Student: The target is a DUF4019 domain-containing protein from Dyella, possibly just one domain of it, and the design is a 63-residue minibinder.

Target: MRLPAKHVLAILFLAGCGACSAPQSSGQPSATQDEVSAGTEAQEQEAAAAAKAFFNELDADHMEETWANAGPALKATSTSLTWAATLQALRSASGKAITRKVKGYGFTHHLANAPPGEYVAIGFDTKFTNATAVEKVIFQKDQGQWKVVGYFLSKSFTAKL

Starting design: EVTITFKEKFADNFLEFMRKANKYFKKKIKENGGKKFSKEQRVDVIFDFMEKDYGLKIKYKDQ

Predicted structure:
Amino acid sequence: MRLPAKHVLAILFLAGCGACSAPQSSGQPSATQDEVSAGTEAQEQEAAAAAKAFFNELDADHMEETWANAGPALKATSTSLTWAATLQALRSASGKAITRKVKGYGFTHHLANAPPGEYVAIGFDTKFTNATAVEKVIFQKDQGQWKVVGYFLSKSFTAKL
Amino acid sequence: EVTITFKEKFADNFLEFMRKANKYFKKKIKENGGKKFSKEQRVDVIFDFMEKDYGLKIKYKDQ
Repeated sequence: MRLPAKHVLAILFLAGCGACSAPQSSGQPSATQDEVSAGTEAQEQEAAAAAKAFFNELDADHMEETWANAGPALKATSTSLTWAATLQALRSASGKAITRKVKGYGFTHHLANAPPGEYVAIGFDTKFTNATAVEKVIFQKDQGQWKVVGYFLSKSFTAKL
Repeated sequence: EVTITFKEKFADNFLEFMRKANKYFKKKIKENGGKKFSKEQRVDVIFDFMEKDYGLKIKYKDQ
């Protein structure tokens, strides 16, 4: 089964190995999309604090309250009710969070369908009541503060054979 | 079935997803005679959207 090795390498390789020379040889698209950086220590600490505040509300089932700190890019695309319903749907599927560990940070100036600016995506390895998943939260810097503009939940790739 | 449905591309387009989700929600409210959905119904509407338009597959816990 060649699937597991390829998927793991592709995900970790792109996120964790920016120094590999192999990417130059392929028809890789824009280098702008690859301006994702680890950021400074101060930037990472600020982003981590924003994520902690977001998860405190999310894990307390205060989905609508997270909208108070939603970034302009998210507020321009949706409503508090749609956002809260989305968060609730994802959490209903996964259950309650038990442990959460930071996987990494990705800082960029361009997020699809958003104005140019400062953005960070933070990934987490999270165990829920009945699942293990990768959580990713995305923030937009607005007036010096990281405000949420995205939340994803992807289950680990576990083929039930 | 377990499916990872939003790799890098889904993350790159989260705001488009939210815009489309909001449109879908408004459409379903019209189909419901303009009546608001309960909290549980809103979750169902969002699941339906995710499955239909973004290929999201969520497997609930087995009994």

How does the binder sit?

Tutor: Mainly on its second and third helices. In the second, Phe14 lies against the target's Trp83, Val149, Gly150 and Phe152, while Leu15 and Met18 cover the area around target Leu74. Binder Asn22 hydrogen-bonds to target Thr79 and Thr82. From the third helix, Val43, Ile46, Phe47 and Met50 line the target helix running from Ala85 to Ala93. Phe10, in the binder's first helix, also meets target Phe152. All structures and binding effects here are computed, not measured, and may be mistaken.

Student: What does the first round show, with tyrosine in place of the binder's Phe17?

Tutor: Predicted affinity falls. Phenylalanine, in the second helix, only grazes target Thr86, whereas tyrosine rests against it and adds a hydrogen bond. But the pose shifts, so the hydroxyl may be accommodated at the expense of the wider fit. The starting design remains the parent, the best so far, on which each substitution is made.

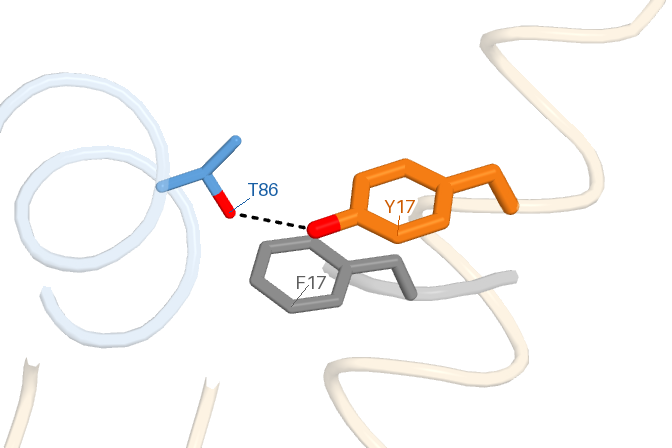
Tyrosine in place of Phe17 beside target Thr86, with the old side chain gray, the new one orange and the target's residues blue. The close-ups each come from a single predicted structure, whose polar contacts are dashed; the discussion ignores those that don't recur across predictions.

Student: And lysine in place of binder Ile46?

Tutor: That is far inferior by the score. Isoleucine covers target Ala85 and Ala89, and with lysine no reliable pose emerges. Two alanine methyl groups offer nothing to offset a charge, which probably explains the damage.

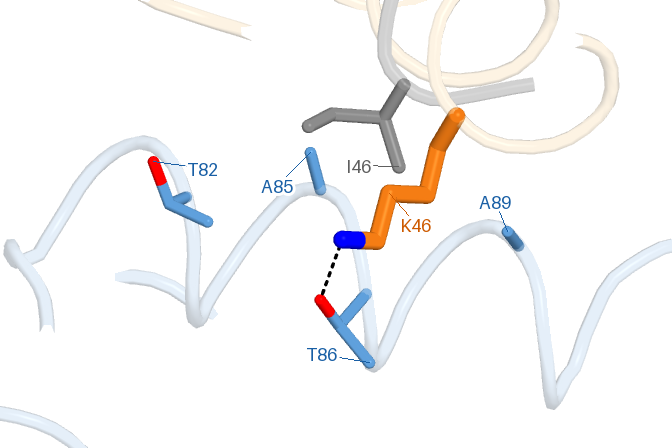
Lysine in place of Ile46, with target Thr82, Ala85, Thr86 and Ala89.

Student: What about valine in place of binder Met18?

Tutor: Predicted affinity drops. Methionine reaches target Leu74, Ser78, Thr82, Trp83 and Thr86, but valine keeps only Leu74 and Ser78. Binder Leu15 also loses target Thr77. Despite new contacts near the binder's N-terminus, a short, branched side chain seems a poor filler for this hollow.

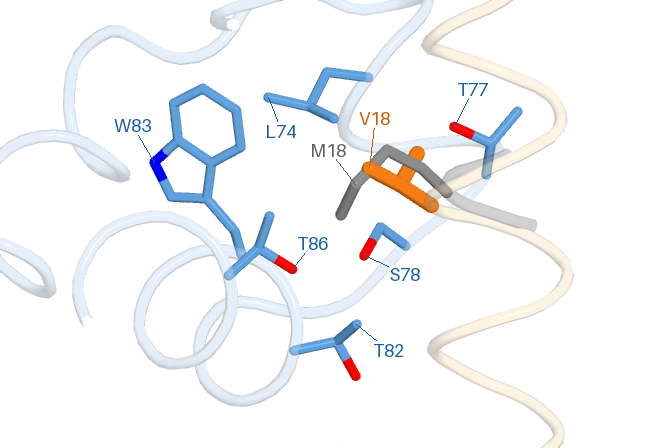
Valine in place of Met18, with target Leu74, Thr77, Ser78, Thr82, Trp83 and Thr86.

Student: Suppose we have tyrosine in place of binder Lys59.

Tutor: The score is about level. Neither residue, on the binder's second strand, makes lasting contact with the target. The pose moves and picks up contacts elsewhere, to no net benefit, so the parent stays.

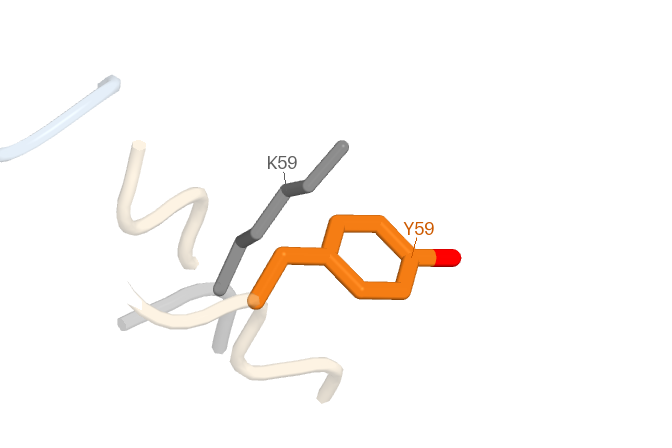
Tyrosine in place of Lys59, with the old binder laid onto the new pose and no target residue near enough to draw.

Student: How does lysine in place of binder Arg19 fare?

Tutor: Predicted affinity hardly changes, and arginine is retained. It leans on target Thr77, which lysine only brushes. Both are long and positive, so either may serve here, although new contacts from binder Ile4, Thr5 and Phe14 could be masking a small loss.

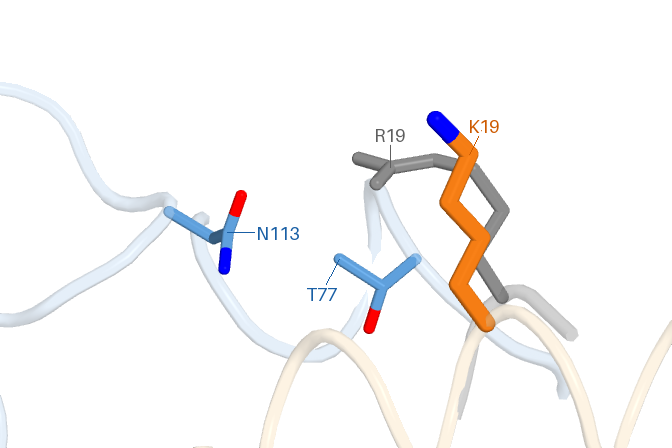
Lysine in place of Arg19, with target Thr77 and Asn113.

Student: And valine in place of binder Arg42?

Tutor: It is inferior by the score. Arginine, in the third helix, lightly touches target Glu64 and Ala85. Valine sits against Leu81 and Ala85, and the pose shifts. The added nonpolar contact may not repay the loss of a positive charge near acidic Glu64.

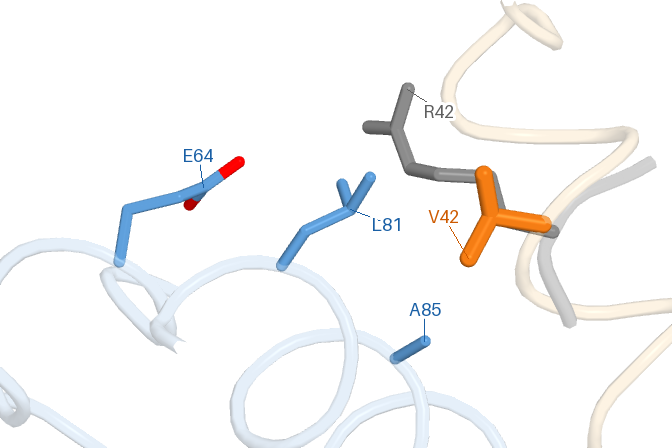
Valine in place of Arg42, with target Glu64, Leu81 and Ala85.

Student: What happens with glutamine in place of binder Met50?

Tutor: Predicted affinity declines. Methionine rests on target Leu90, while glutamine finds no stable partner and the binder repositions. The two are similar in length, so the likely problem is a polar amide facing a leucine.

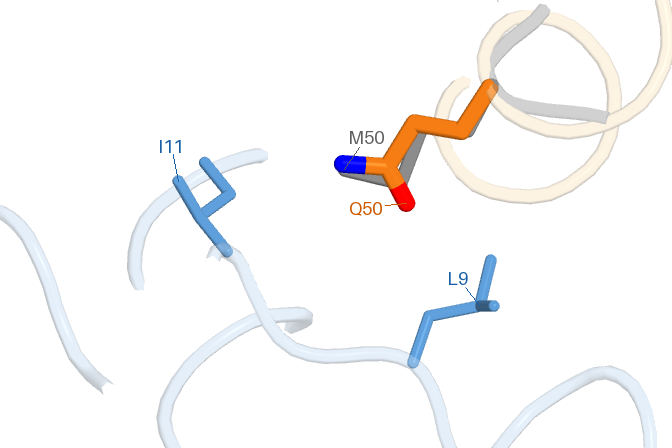
Glutamine in place of Met50, with the old binder laid onto the new pose and target Leu9 and Ile11 drawn.

Student: What of aspartate in place of binder Met18?

Tutor: This is inferior to the parent by the score. Methionine's spread from target Leu74 to Thr86 gives way to a pose too uncertain to read. Like valine, aspartate is short, and it would also bury a charge. Both results suggest a need for nonpolar reach.

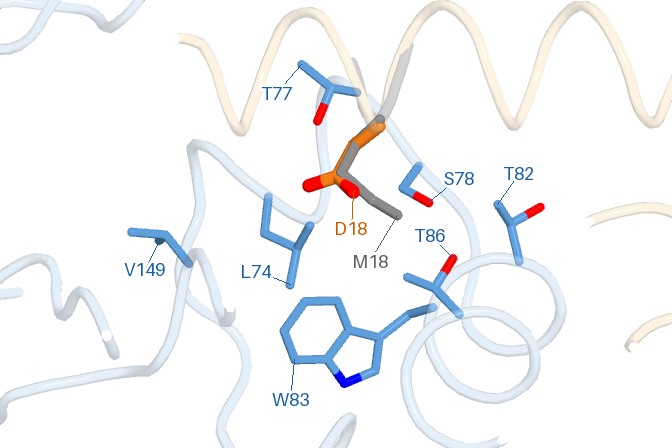
Aspartate in place of Met18, with target Leu74, Thr77, Ser78, Thr82, Trp83, Thr86 and Val149.

Student: And arginine in place of binder Lys59?

Tutor: Predicted affinity holds roughly steady, so the parent stands. Arginine engages the target no more than lysine or tyrosine does, which suggests this position lies outside the interface.

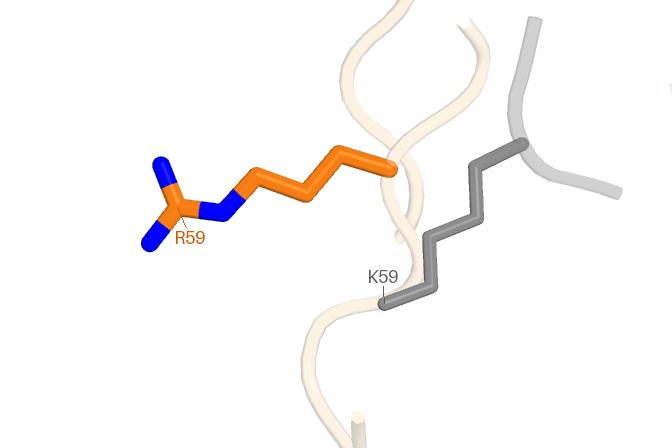
Arginine in place of Lys59, with the old binder laid onto the new pose and no target residue within drawing range.

Student: What does leucine in place of binder Phe25 do?

Tutor: Predicted affinity rises, and this design becomes the parent. The ring, in the second helix, only skims target Thr82, while leucine settles against it. Elsewhere, binder Phe10 gains target Leu90, and backbone hydrogen bonds link binder Val2 to target Asn130 and binder Met18 to target Ser78. The smaller side chain may let the helix seat more closely.

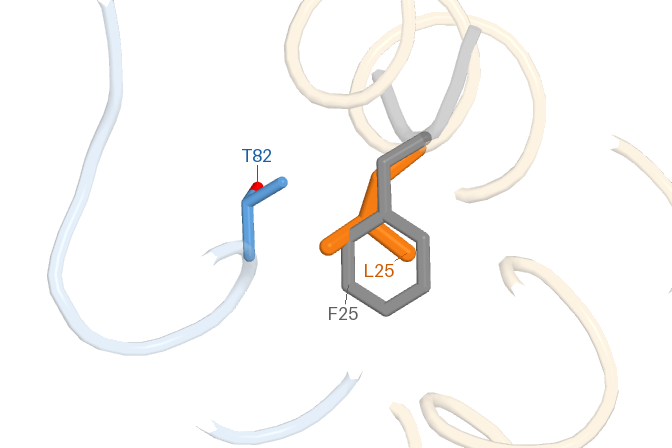
Leucine in place of Phe25, with target Thr82.

Student: Next is aspartate in place of binder Glu8.

Tutor: By the score, it is inferior to the Leu25 parent. Neither side chain holds on to the target, but the pose shifts and binder Val2 loses its backbone bond to target Asn130. Aspartate favors helices less than glutamate does, so it may unsettle the first helix, where it sits.

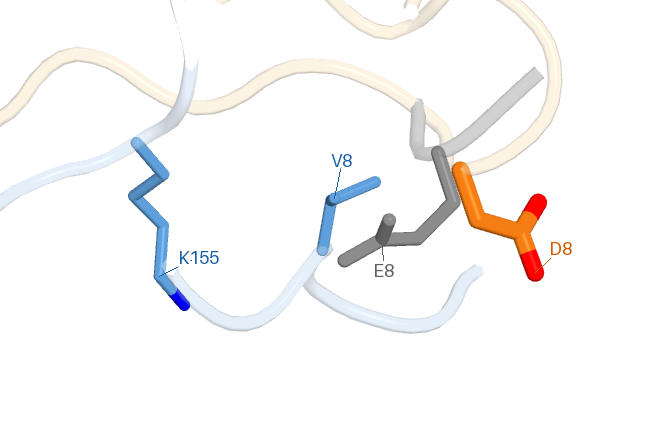
Aspartate in place of Glu8, with target Val8 and Lys155.

Student: How about valine in place of binder Ala21?

Tutor: Predicted affinity goes down. Alanine just touches target Thr82, and valine just touches both Thr82 and Thr86. The pose changes, binder Phe14 leaves target Phe152, and the backbone bonds to target Asn130 and Ser78 disappear. The extra bulk plausibly nudges the second helix out of position.

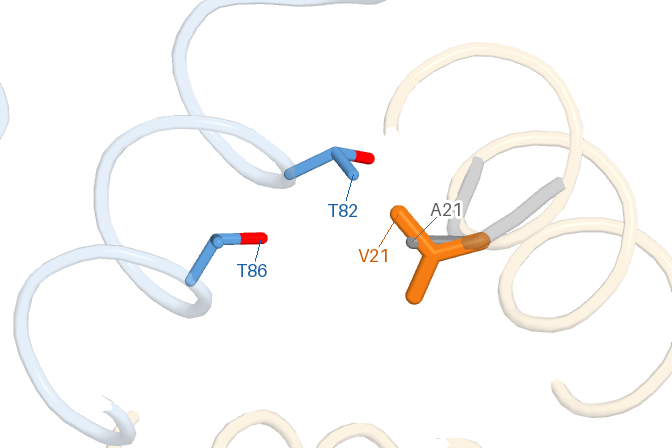
Valine in place of Ala21, with target Thr82 and Thr86.

Student: And methionine in place of binder Phe10?

Tutor: The result is inferior by the score. Phenylalanine spans target Leu90 and Phe152, whereas methionine keeps only Leu90, and the backbone bond to target Asn130 goes too. A flexible chain apparently cannot replace the contact between two aromatic rings.

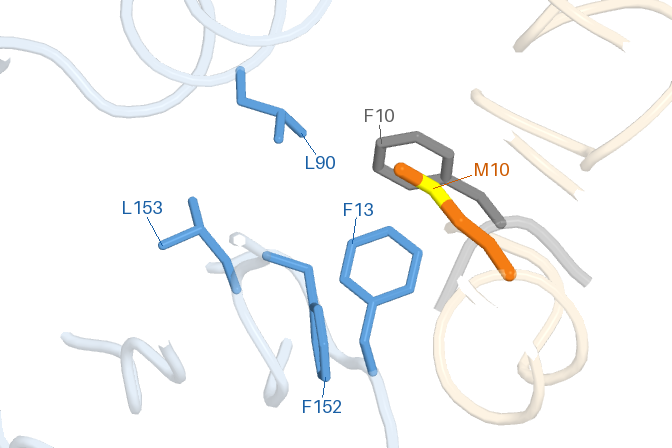
Methionine in place of Phe10, with target Phe13, Leu90, Phe152 and Leu153.

Student: What comes of glutamate in place of binder Asp12?

Tutor: It is superior by the score, so the parent now carries both Leu25 and Glu12. Aspartate lies against target Leu14, while glutamate only grazes target Ala15 and Ala112, and binder Phe14 loses target Val149. These contacts don't explain the gain. One possibility is that glutamate steadies the first helix.

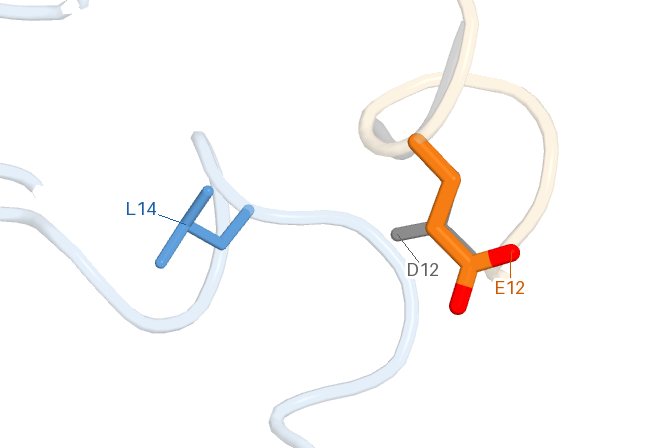
Glutamate in place of Asp12, with target Leu14.

Student: On this parent, what does methionine in place of binder Phe10 give?

Tutor: Predicted affinity falls sharply. Where the ring sits firmly on target Leu90 and Phe152, methionine only skims them. Binder Phe14 regains target Val149, but that is not enough. In both backgrounds, the broad aromatic surface appears to matter.

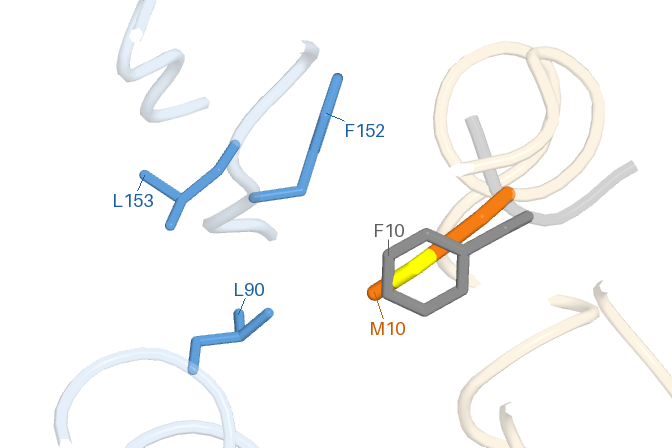
Methionine in place of Phe10, with target Leu90, Phe152 and Leu153.

Student: And asparagine in place of binder Asp62?

Tutor: The score barely moves, and the substitution is not kept. This loop position has no lasting target contact, charged or neutral. Binder Thr3 and Ile4 gain contacts along target Leu153 to Lys155, without evident benefit.

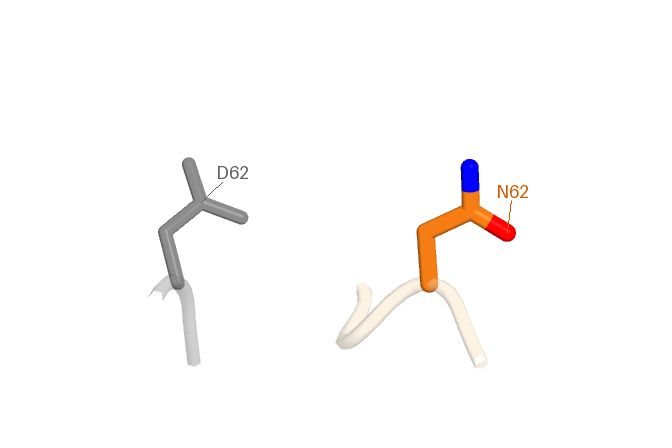
Asparagine in place of Asp62, with the old binder laid onto the new pose and no target residue close enough to show.

Student: What about proline in place of binder Lys7?

Tutor: Predicted affinity weakens. Neither residue grips the target from this loop before the first helix. Yet the pose shifts, the backbone bonds to target Asn130 and Ser78 break, and binder Leu15 leaves target Thr77. Proline restricts the backbone and may redirect the neighboring segments.

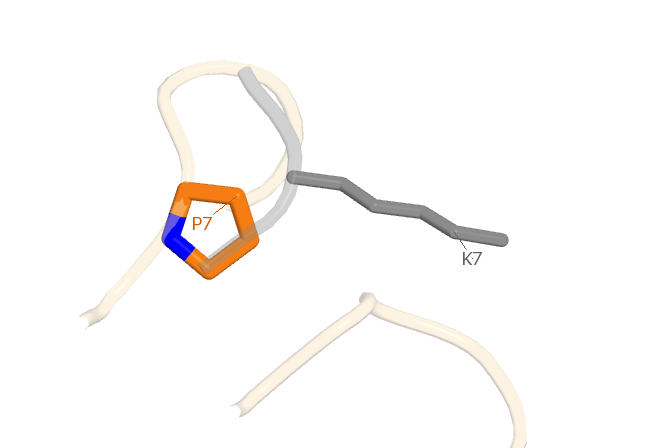
Proline in place of Lys7, with the old binder laid onto the new pose and no target residue near enough to appear.

Student: And aspartate in place of binder Glu8, now alongside Glu12?

Tutor: That design is far inferior by the score. Glutamate has no steady partner, while aspartate meets target Ala15 and Gly16. However, the backbone bond to target Asn130 is lost again, binder Leu15 slips off target Thr77, and binder Val43 off target Ala85. A disturbed first helix would fit both rounds with this substitution.

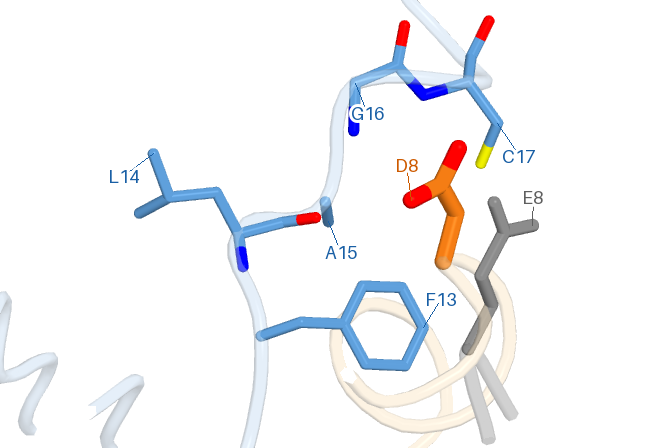
Aspartate in place of Glu8, with target Phe13, Leu14, Ala15, Gly16 and Cys17.

Student: Which design is best overall?

Tutor: The one with leucine in place of Phe25 and glutamate in place of Asp12. It is far superior to the start by the score, and its interface is predicted with confidence.

Final design: EVTITFKEKFAENFLEFMRKANKYLKKKIKENGGKKFSKEQRVDVIFDFMEKDYGLKIKYKDQ

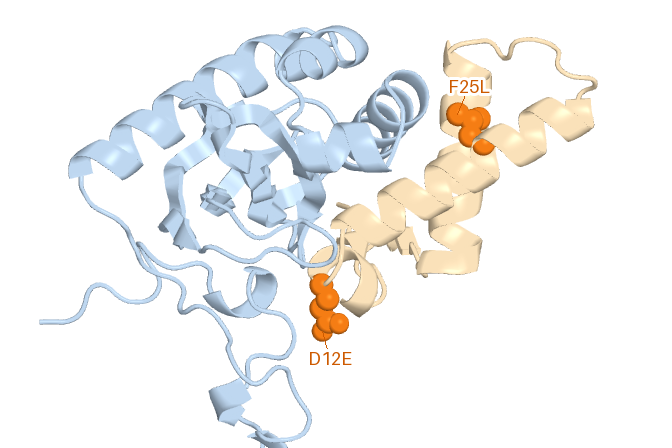
The whole final complex, with the target pale blue, the binder pale orange and the side chains that differ from the start as orange spheres.

Student: So what does this target want from a binder?

Tutor: The predictions favor a largely nonpolar face. On the binder, that means an aromatic ring at position 10 for target Leu90 and Phe152, a long nonpolar side chain at 18 reaching from Leu74 to Trp83, and hydrophobic residues at 46 and 50 along the helix from Ala85 to Leu90. Binder Phe14, Leu15, Val43 and Phe47 extend that face, and Asn22 hydrogen-bonds to target Thr79 and Thr82, though no round tests them.

Near target Thr82, the predictions prefer modest size, with alanine at binder position 21 and leucine at 25. They favor phenylalanine over tyrosine at 17, and arginine at 42, which forms a salt bridge with target Glu64 in the final model. Glutamate does better than aspartate at 8 and 12, while 19, 59 and 62 tolerate the substitutions tried.

They disfavor charged or polar groups in the nonpolar patches, a short side chain at 18, proline at 7, and new local contacts that come at the cost of the overall fit.